# Fitting a minibinder to a UspA domain

On this UspA domain-containing protein, the binder covers a short, largely hydrophobic helix, an adjoining strand, the charged face of another helix and several loops with exposed backbone.

The target sequence is: MYSKIIVPVALGGTGVGRGLVERARALLDRGGAIVLVHVMEPLPPYLAATLPREQLAGRRRDVLRKLESLGAGAGKVSVDYDIREGNAPSKILAAAQDHAADLILIGSHVPGFSDYFLGSTAARVVRHAQCSVLVER

The starting design, a 76-residue minibinder, is: MIDFDKLSDKQLAEVFKGAEQLFSEGLLEPELIKLLKELFKRVGVRSEDDYLAFRSRFKGVEASDSAAFYREVKRQ

Co-folded model of the target and the binder:
């Protein structure tokens, strides 16, 4: 159905990204690709000052390792990794344009409340996307 | 070095927003969790509803995962 699917993921919590990857595989045309996107938003300076220097220095590498681990679960599907820094909705939309994606597959969930509420990032992506958006509940 | 006793509620909300970002990166480490539990006590956050109310008081501190973040901190 789709040739290039952007999948923005959060890497905390339990198993959320795996569900999105499995959905993307189901929607992907033969020969298509998944792009796993994570946006690293800035930390306030006084929180950053409390963290070990090596944690800050390795932050991007740790995110990449977690994305690659998630993408390894996609089997033989082509998976690309895109880490951006900045405002999450803006950078997700930019990634979709840069990759010429025909779908953004984004999670809506706050566990326990997801039936009636759309997260602010998902809402802004839906509002401004130039391609189809699927909100996974 | 940072004296968290001198931070305003708005500055503490910014700390919580940053911790929510670290949670979204899978990088919420145990030492930070200990600090967050102390900060929850200082601002009177004793439940998920308290945390969501605290976070809603400050515009520009937008996070869709606030409830999941709070539950993860309290789980550990």
């Amino acid at each position: 159905m789709y040739s290039k699917i952007i999948v923005p993921v959060a890497l905390g919590g339990t198993g959320v990204g795996r569900g999105l990857v499995e959905r993307a595989r189901a929607l992907l045309d033969r020969g298509g690709a998944i792009v796993l996107v994570h946006v690293m938003e800035p930390l306030p300076p006084y929180l950053a000052a409390t963290l070990p220097r090596e944690q800050l220095a390795g932050r991007r590498r740790d995110v990449l390792r977690k994305l690659e681990s998630l993408g390894a679960g996609a089997g033989k599907v082509s998976v690309d990794y895109d880490i951006r820094e900045g405002n999450a909705p803006s950078k997700i939309l930019a990634a979709a344009q840069d990759h010429a994606a025909d779908l953004i597959l984004i999670g809506s969930h706050v566990p326990g409340f997801s039936d009636y509420f759309l997260g602010s990032t998902a809402a802004r992506v839906v509002r401004h996307a130039q391609c189809s958006v699927l909100v996974e509940r | 070095m940072i004296d968290f006793d001198k931070l305003s509620d708005k500055q503490l909300a910014e700390v919580f927003k940053g911790a929510e970002q670290l949670f979204s990166e899978g990088l919420l480490e145990p030492e930070l969790i200990k600090l967050l539990k102390e900060l929850f006590k200082r601002v009177g956050v004793r439940s998920e509803d308290d945390y969501l109310a605290f976070r809603s008081r400050f515009k520009g501190v937008e996070a869709s995962d606030s409830a999941a973040f709070y539950r993860e901190v309290k789980r550990q």

All structures and binding changes here come from computational prediction, not measurement. Each mutant makes one or more substitutions in the current lead, the best binder so far.

## 1. Serine 24 to valine

In the binder's first helix, Ser24 makes a backbone hydrogen bond to the target's Leu11. When valine is introduced, the predicted complex is about as tight as before.

Valine keeps that bond, touches target Ala10 and bonds to the Gly12 backbone. Binder Phe23 and Glu14 each lose a hydrogen bond, which may cancel the gains. The starting design remains the current lead.

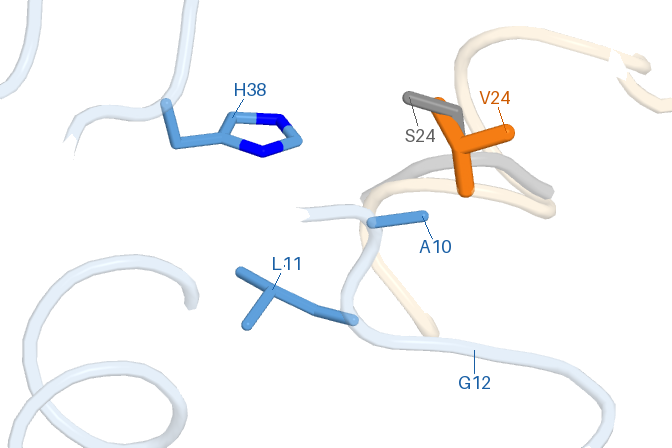
Serine 24 to valine, with the old side chain gray, the new one orange, and target Ala10, Leu11, Gly12 and His38 blue. Here and below, any dashes link polar atoms that lie close in one sampled model; some don't hold up in repeat predictions, and the text doesn't count them.

## 2. Leucine 35 to lysine

Leu35, in the binder's second helix, has no lasting contact with the target. Lysine, when placed in the current lead, leaves predicted binding about where it was.

It makes no regular contact either, plausibly why the charge is tolerated. Leucine stays.

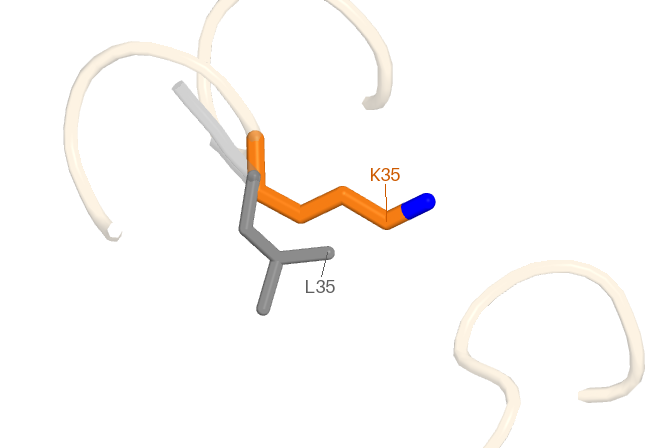
Leucine 35 to lysine, with no target residue near enough to draw.

## 3. Leucine 27 to phenylalanine

The binder's loop residue Leu27 rests against target Arg59 and Asp62, and its backbone bonds to Gln55. Put simply, phenylalanine is expected to make this binder stick much as before.

The ring only grazes target Gln55, and several contacts elsewhere disappear, so the contacts do not explain the tolerance. The substitution is set aside.

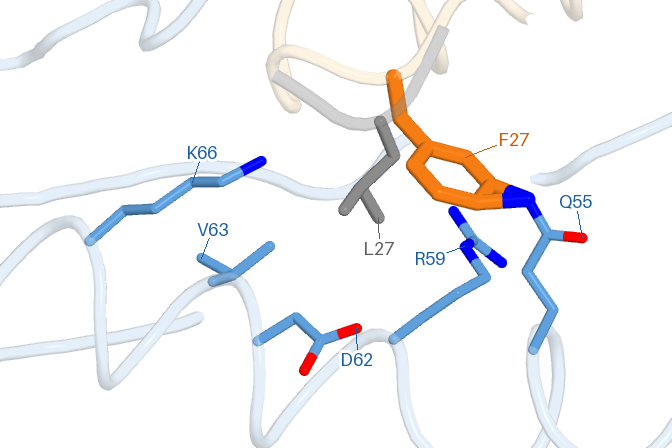
Leucine 27 to phenylalanine beside target Gln55, Arg59 and Asp62.

## 4. Phenylalanine 23 to glutamine

Phe23, in the binder's first helix, lies over target Gly12 and Gly13, with a backbone hydrogen bond to Gly12. Glutamine seems to leave predicted affinity intact.

The packing goes but the bond survives, suggesting that the backbone matters more here than the ring. The current lead is unchanged.

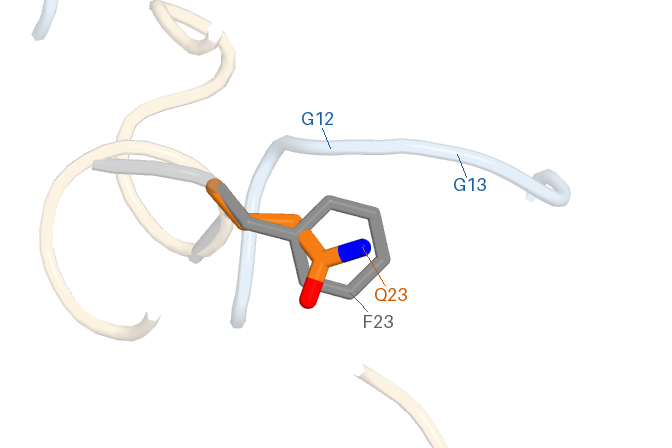
Phenylalanine 23 to glutamine beside target Gly12 and Gly13.

## 5. Glutamine 21 to isoleucine

In the same binder helix, Gln21 bonds to the backbone of target Val39 and touches Met40, Glu41 and Leu43. What isoleucine produces is tighter predicted binding.

It retains only the contacts with target Glu41 and Leu43, while binder Glu14 loses its bond to target Tyr46. A branched hydrocarbon may suit Leu43 better than an amide, which is costly to pull out of water. This mutant becomes the current lead.

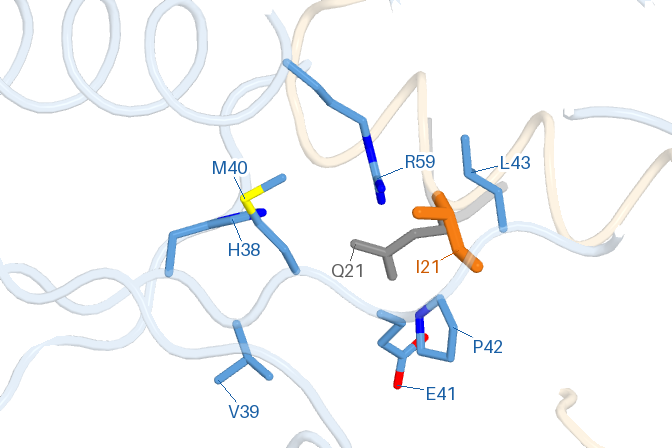
Glutamine 21 to isoleucine beside target Val39, Met40, Glu41 and Leu43.

## 6. Serine 64 to glutamate

Ser64, in the binder's fourth helix, touches target Phe113. Here's the takeaway for glutamate: predicted binding holds steady.

The new residue forms hydrogen bonds with target His109, Ser120 and Thr121. These may merely repay the cost of stripping water from a carboxylate. Serine stays.

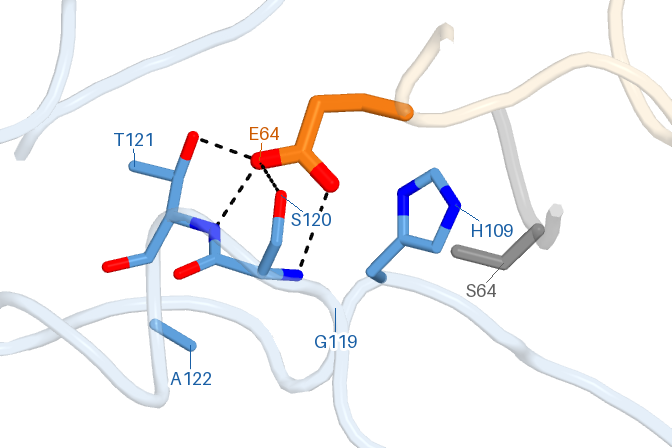
Serine 64 to glutamate near target His109, Ser120 and Thr121, with the old binder overlaid on the new pose.

## 7. Leucine 27 to tyrosine

The binder's Leu27 still meets target Gln55, Arg59 and Asp62. When tyrosine is introduced, the modelled complex is weaker.

Tyrosine touches and hydrogen-bonds to Asp62 but lets go of the other two. Phenylalanine shed contacts without penalty, so the difference may lie in the hydroxyl, or in the binder now carrying Ile21. Leucine is retained.

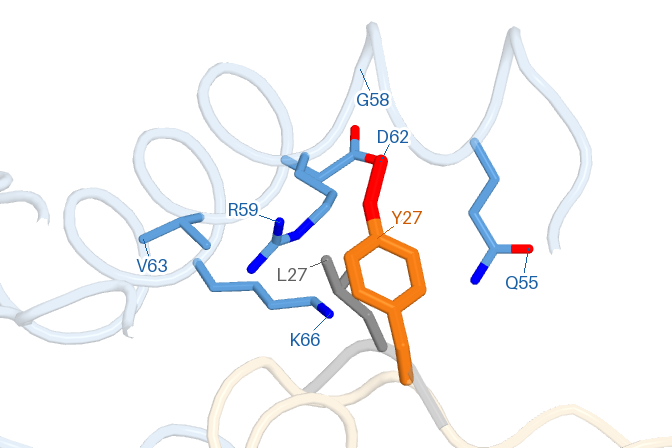
Leucine 27 to tyrosine beside target Gln55, Arg59, Asp62 and Lys66.

## 8. Glutamine 11 to alanine

Gln11, in the binder's first helix, leans on target Tyr46 and hydrogen-bonds to it. Alanine, placed in the current lead, leaves computed binding essentially unmoved.

It still touches the tyrosine, so the hydrogen bond looks dispensable. The substitution is not carried forward.

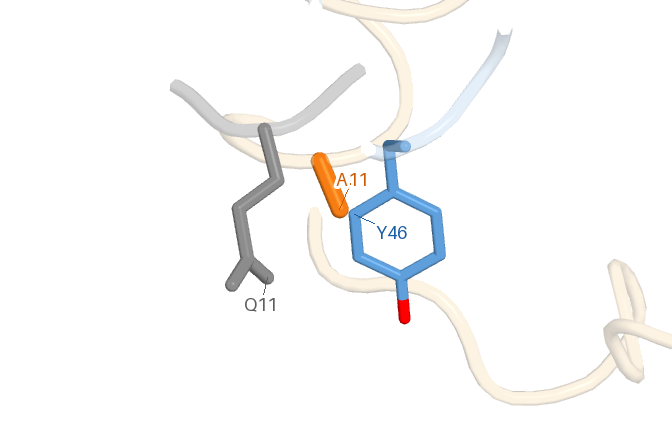
Glutamine 11 to alanine beside target Tyr46.

## 9. Leucine 22 to methionine and phenylalanine 23 to lysine

In the binder's first helix, Leu22 nestles against target Leu43 and Leu51, while its neighbor Phe23 covers target Gly12 and Gly13. Put simply, methionine and lysine together are predicted to make this binder stick less tightly.

Methionine reaches both leucines, and lysine keeps the backbone bond to Gly12 but loses the packing. Two flexible side chains may be costlier to hold in place, though neither can be blamed individually. Both are dropped.

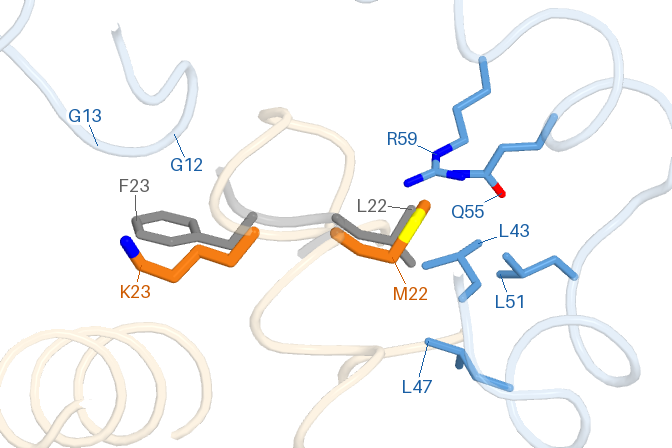
Leucine 22 to methionine and phenylalanine 23 to lysine near target Gly12, Gly13, Leu43 and Leu51.

## 10. Glutamate 62 to serine

From a binder loop, Glu62 hydrogen-bonds to target Ser120 and Thr121. Serine appears to preserve modelled affinity.

It only brushes Ser120, suggesting that those polar bonds add little net strength. Glutamate stays.

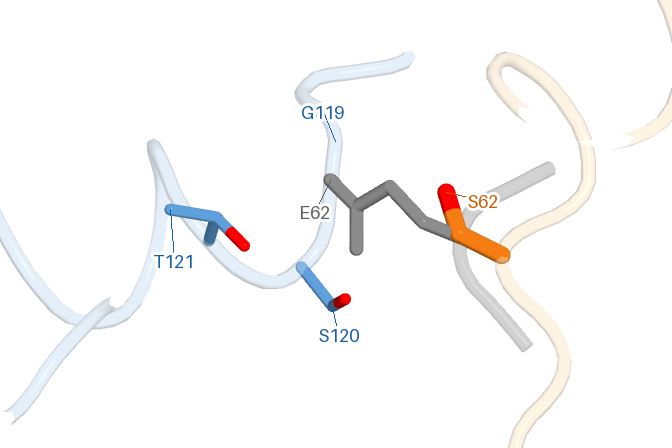
Glutamate 62 to serine beside target Gly119, Ser120 and Thr121.

## 11. Glycine 18 to leucine and leucine 27 to phenylalanine

Gly18, in the binder's first helix, scarcely reaches target Leu43, Pro44 and Leu47, while binder Leu27 meets target Gln55, Arg59 and Asp62. What this pair of substitutions produces is weaker predicted binding.

The new Leu18 presses against all three of its neighbors, Phe27 touches only target Asp62, and binder Leu22 loses target Leu43. Since phenylalanine alone was tolerated, crowding at position 18 is a reasonable suspect, although that comparison used an earlier lead. Neither substitution is kept.

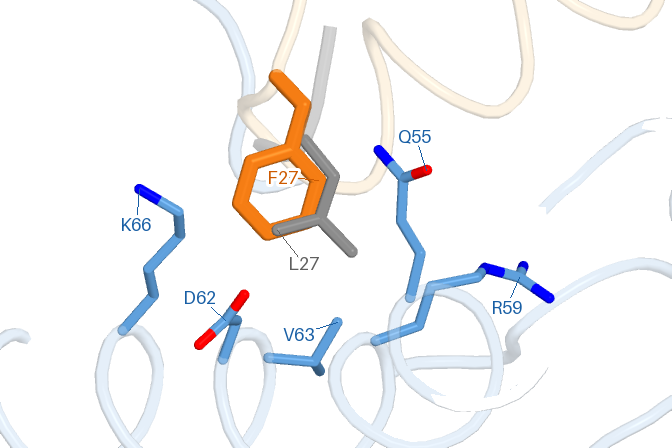
Leucine 27 to phenylalanine near target Gln55, Arg59, Asp62 and Val63.

## 12. Leucine 32 to threonine

Leu32 reaches from the binder's second helix to target Leu47. The takeaway for threonine: computed binding deteriorates.

Shorter and more polar, it only skims target Leu47 and Leu51, probably leaving this greasy patch poorly covered. Leucine stays.

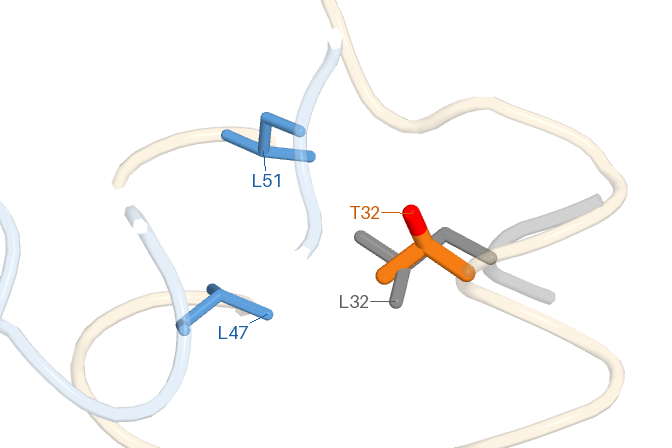
Leucine 32 to threonine beside target Leu47 and Leu51.

## 13. Valine 15 to glutamate

Val15, in the binder's first helix, sits lightly against target Tyr46 and Leu47. When glutamate is introduced, the complex is predicted to be weaker.

Glutamate contacts target Pro44 and Tyr46 and bonds to the backbones of Tyr46 and Leu47. Burying a charge in such hydrophobic surroundings likely costs more than these bonds return. Valine is retained.

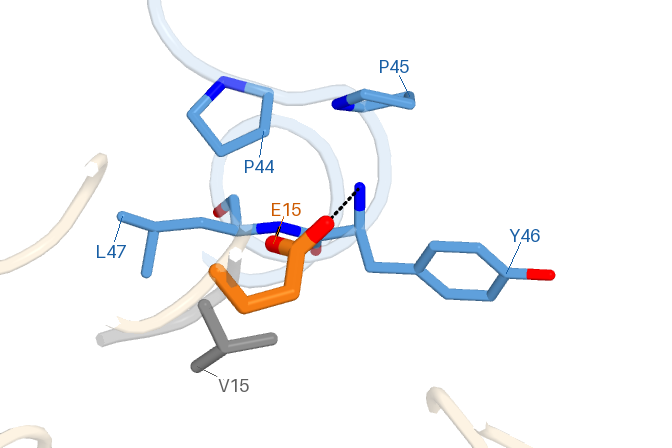
Valine 15 to glutamate beside target Pro44, Pro45, Tyr46 and Leu47.

## 14. Glutamate 25 to aspartate

At the end of the binder's first helix, Glu25 forms a salt bridge with target Arg59 and touches His38 and Val63. Aspartate, placed in the current lead, shifts predicted binding favorably.

It keeps the salt bridge and the Val63 contact and now hydrogen-bonds to His38. Binder Glu14 also gains a bond to the backbone of target Tyr46. The shorter side chain may hold the same charge more precisely. This mutant becomes the current lead.

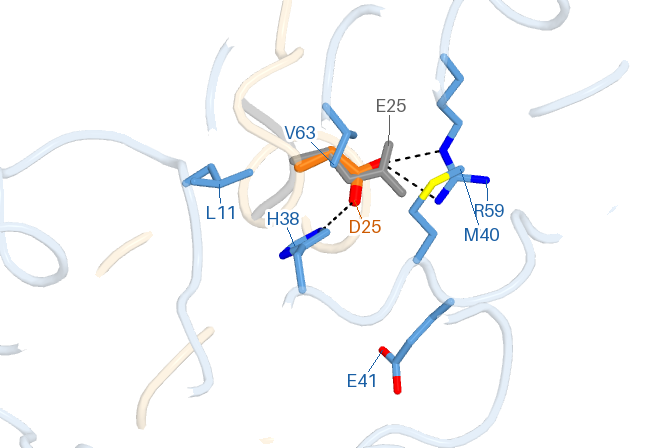
Glutamate 25 to aspartate among target His38, Arg59 and Val63.

## 15. Glutamate 20 to glutamine and serine 24 to valine

In the binder's first helix, Glu20 has no consistent target partner, and Ser24 bonds to the backbone of target Leu11. Put simply, the pair is expected to leave the binder sticking about as before.

Glutamine finds no partner either. Valine keeps the backbone bond and adds a contact with target Ala10, apparently too little to matter here. The current lead stands.

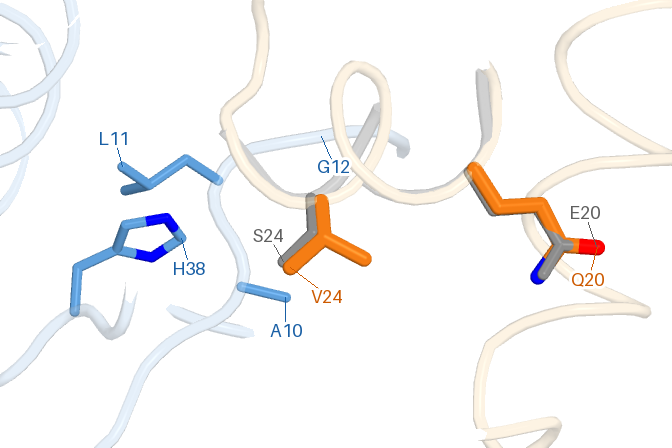
Serine 24 to valine and glutamate 20 to glutamine, with target Ala10, Leu11, Gly12 and His38.

## 16. Serine 24 to valine and leucine 35 to glutamine

The binder's Ser24 has its backbone bond to target Leu11, while Leu35, in the binder's second helix, makes no regular target contact. Together, valine and glutamine seem to enhance predicted affinity.

Valine again touches target Ala10 and bonds to Leu11, and glutamine stays unengaged, so the contacts leave the gain unexplained. Valine made little difference in earlier mutants and this glutamine is untested alone, so the credit belongs to the pair. Both are carried forward.

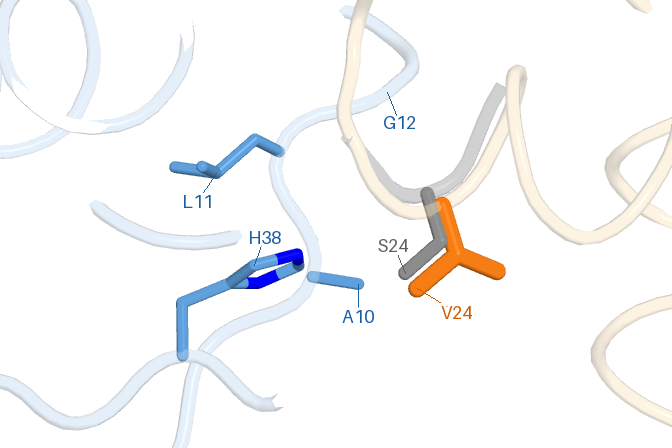
Serine 24 to valine beside target Ala10, Leu11, Gly12 and His38.

## What this target wants

The best design carries Ile21, Val24, Asp25 and Gln35, and its predicted binding is far better than the starting design's, with a confidently modelled interface.

Its sequence is: MIDFDKLSDKQLAEVFKGAEILFVDGLLEPELIKQLKELFKRVGVRSEDDYLAFRSRFKGVEASDSAAFYREVKRQ

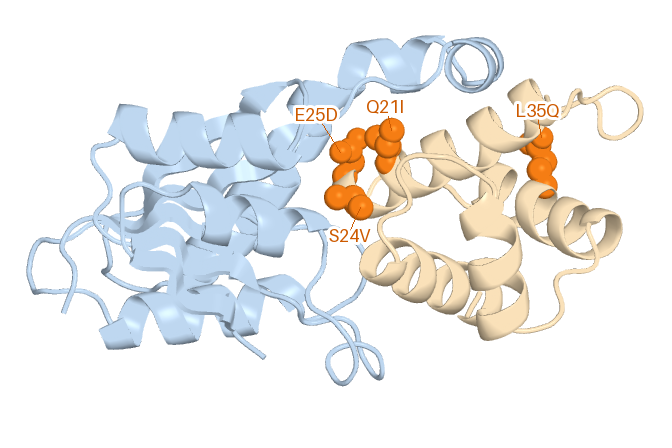
The final complex, with the target pale blue, the binder pale orange and the substituted side chains as orange spheres.

The predictions favor an interface carried mainly by the binder's first helix, with hydrophobic cover for the target's Leu43, Tyr46, Leu47 and Leu51. On the binder, that means valine at 15, isoleucine at 21 and leucine at 32, and probably leucine at 22 and a tiny residue at 18.

Binder positions 23 and 24 supply backbone hydrogen bonds to the target's Gly12 and Leu11, with valine favored at 24 when paired with glutamine at 35. Position 25 prefers a short acid between target His38 and Arg59, and neither aromatic replacement improves on leucine at 27.

The predictions argue against an acid at binder position 15, a small polar residue at 32 and tyrosine at 27, as well as the double substitutions at 18 and 27 and at 22 and 23. Extra hydrogen bonds around target Ser120 bring no clear computed gain, so matching each side chain to its surroundings looks more useful than simply adding contacts.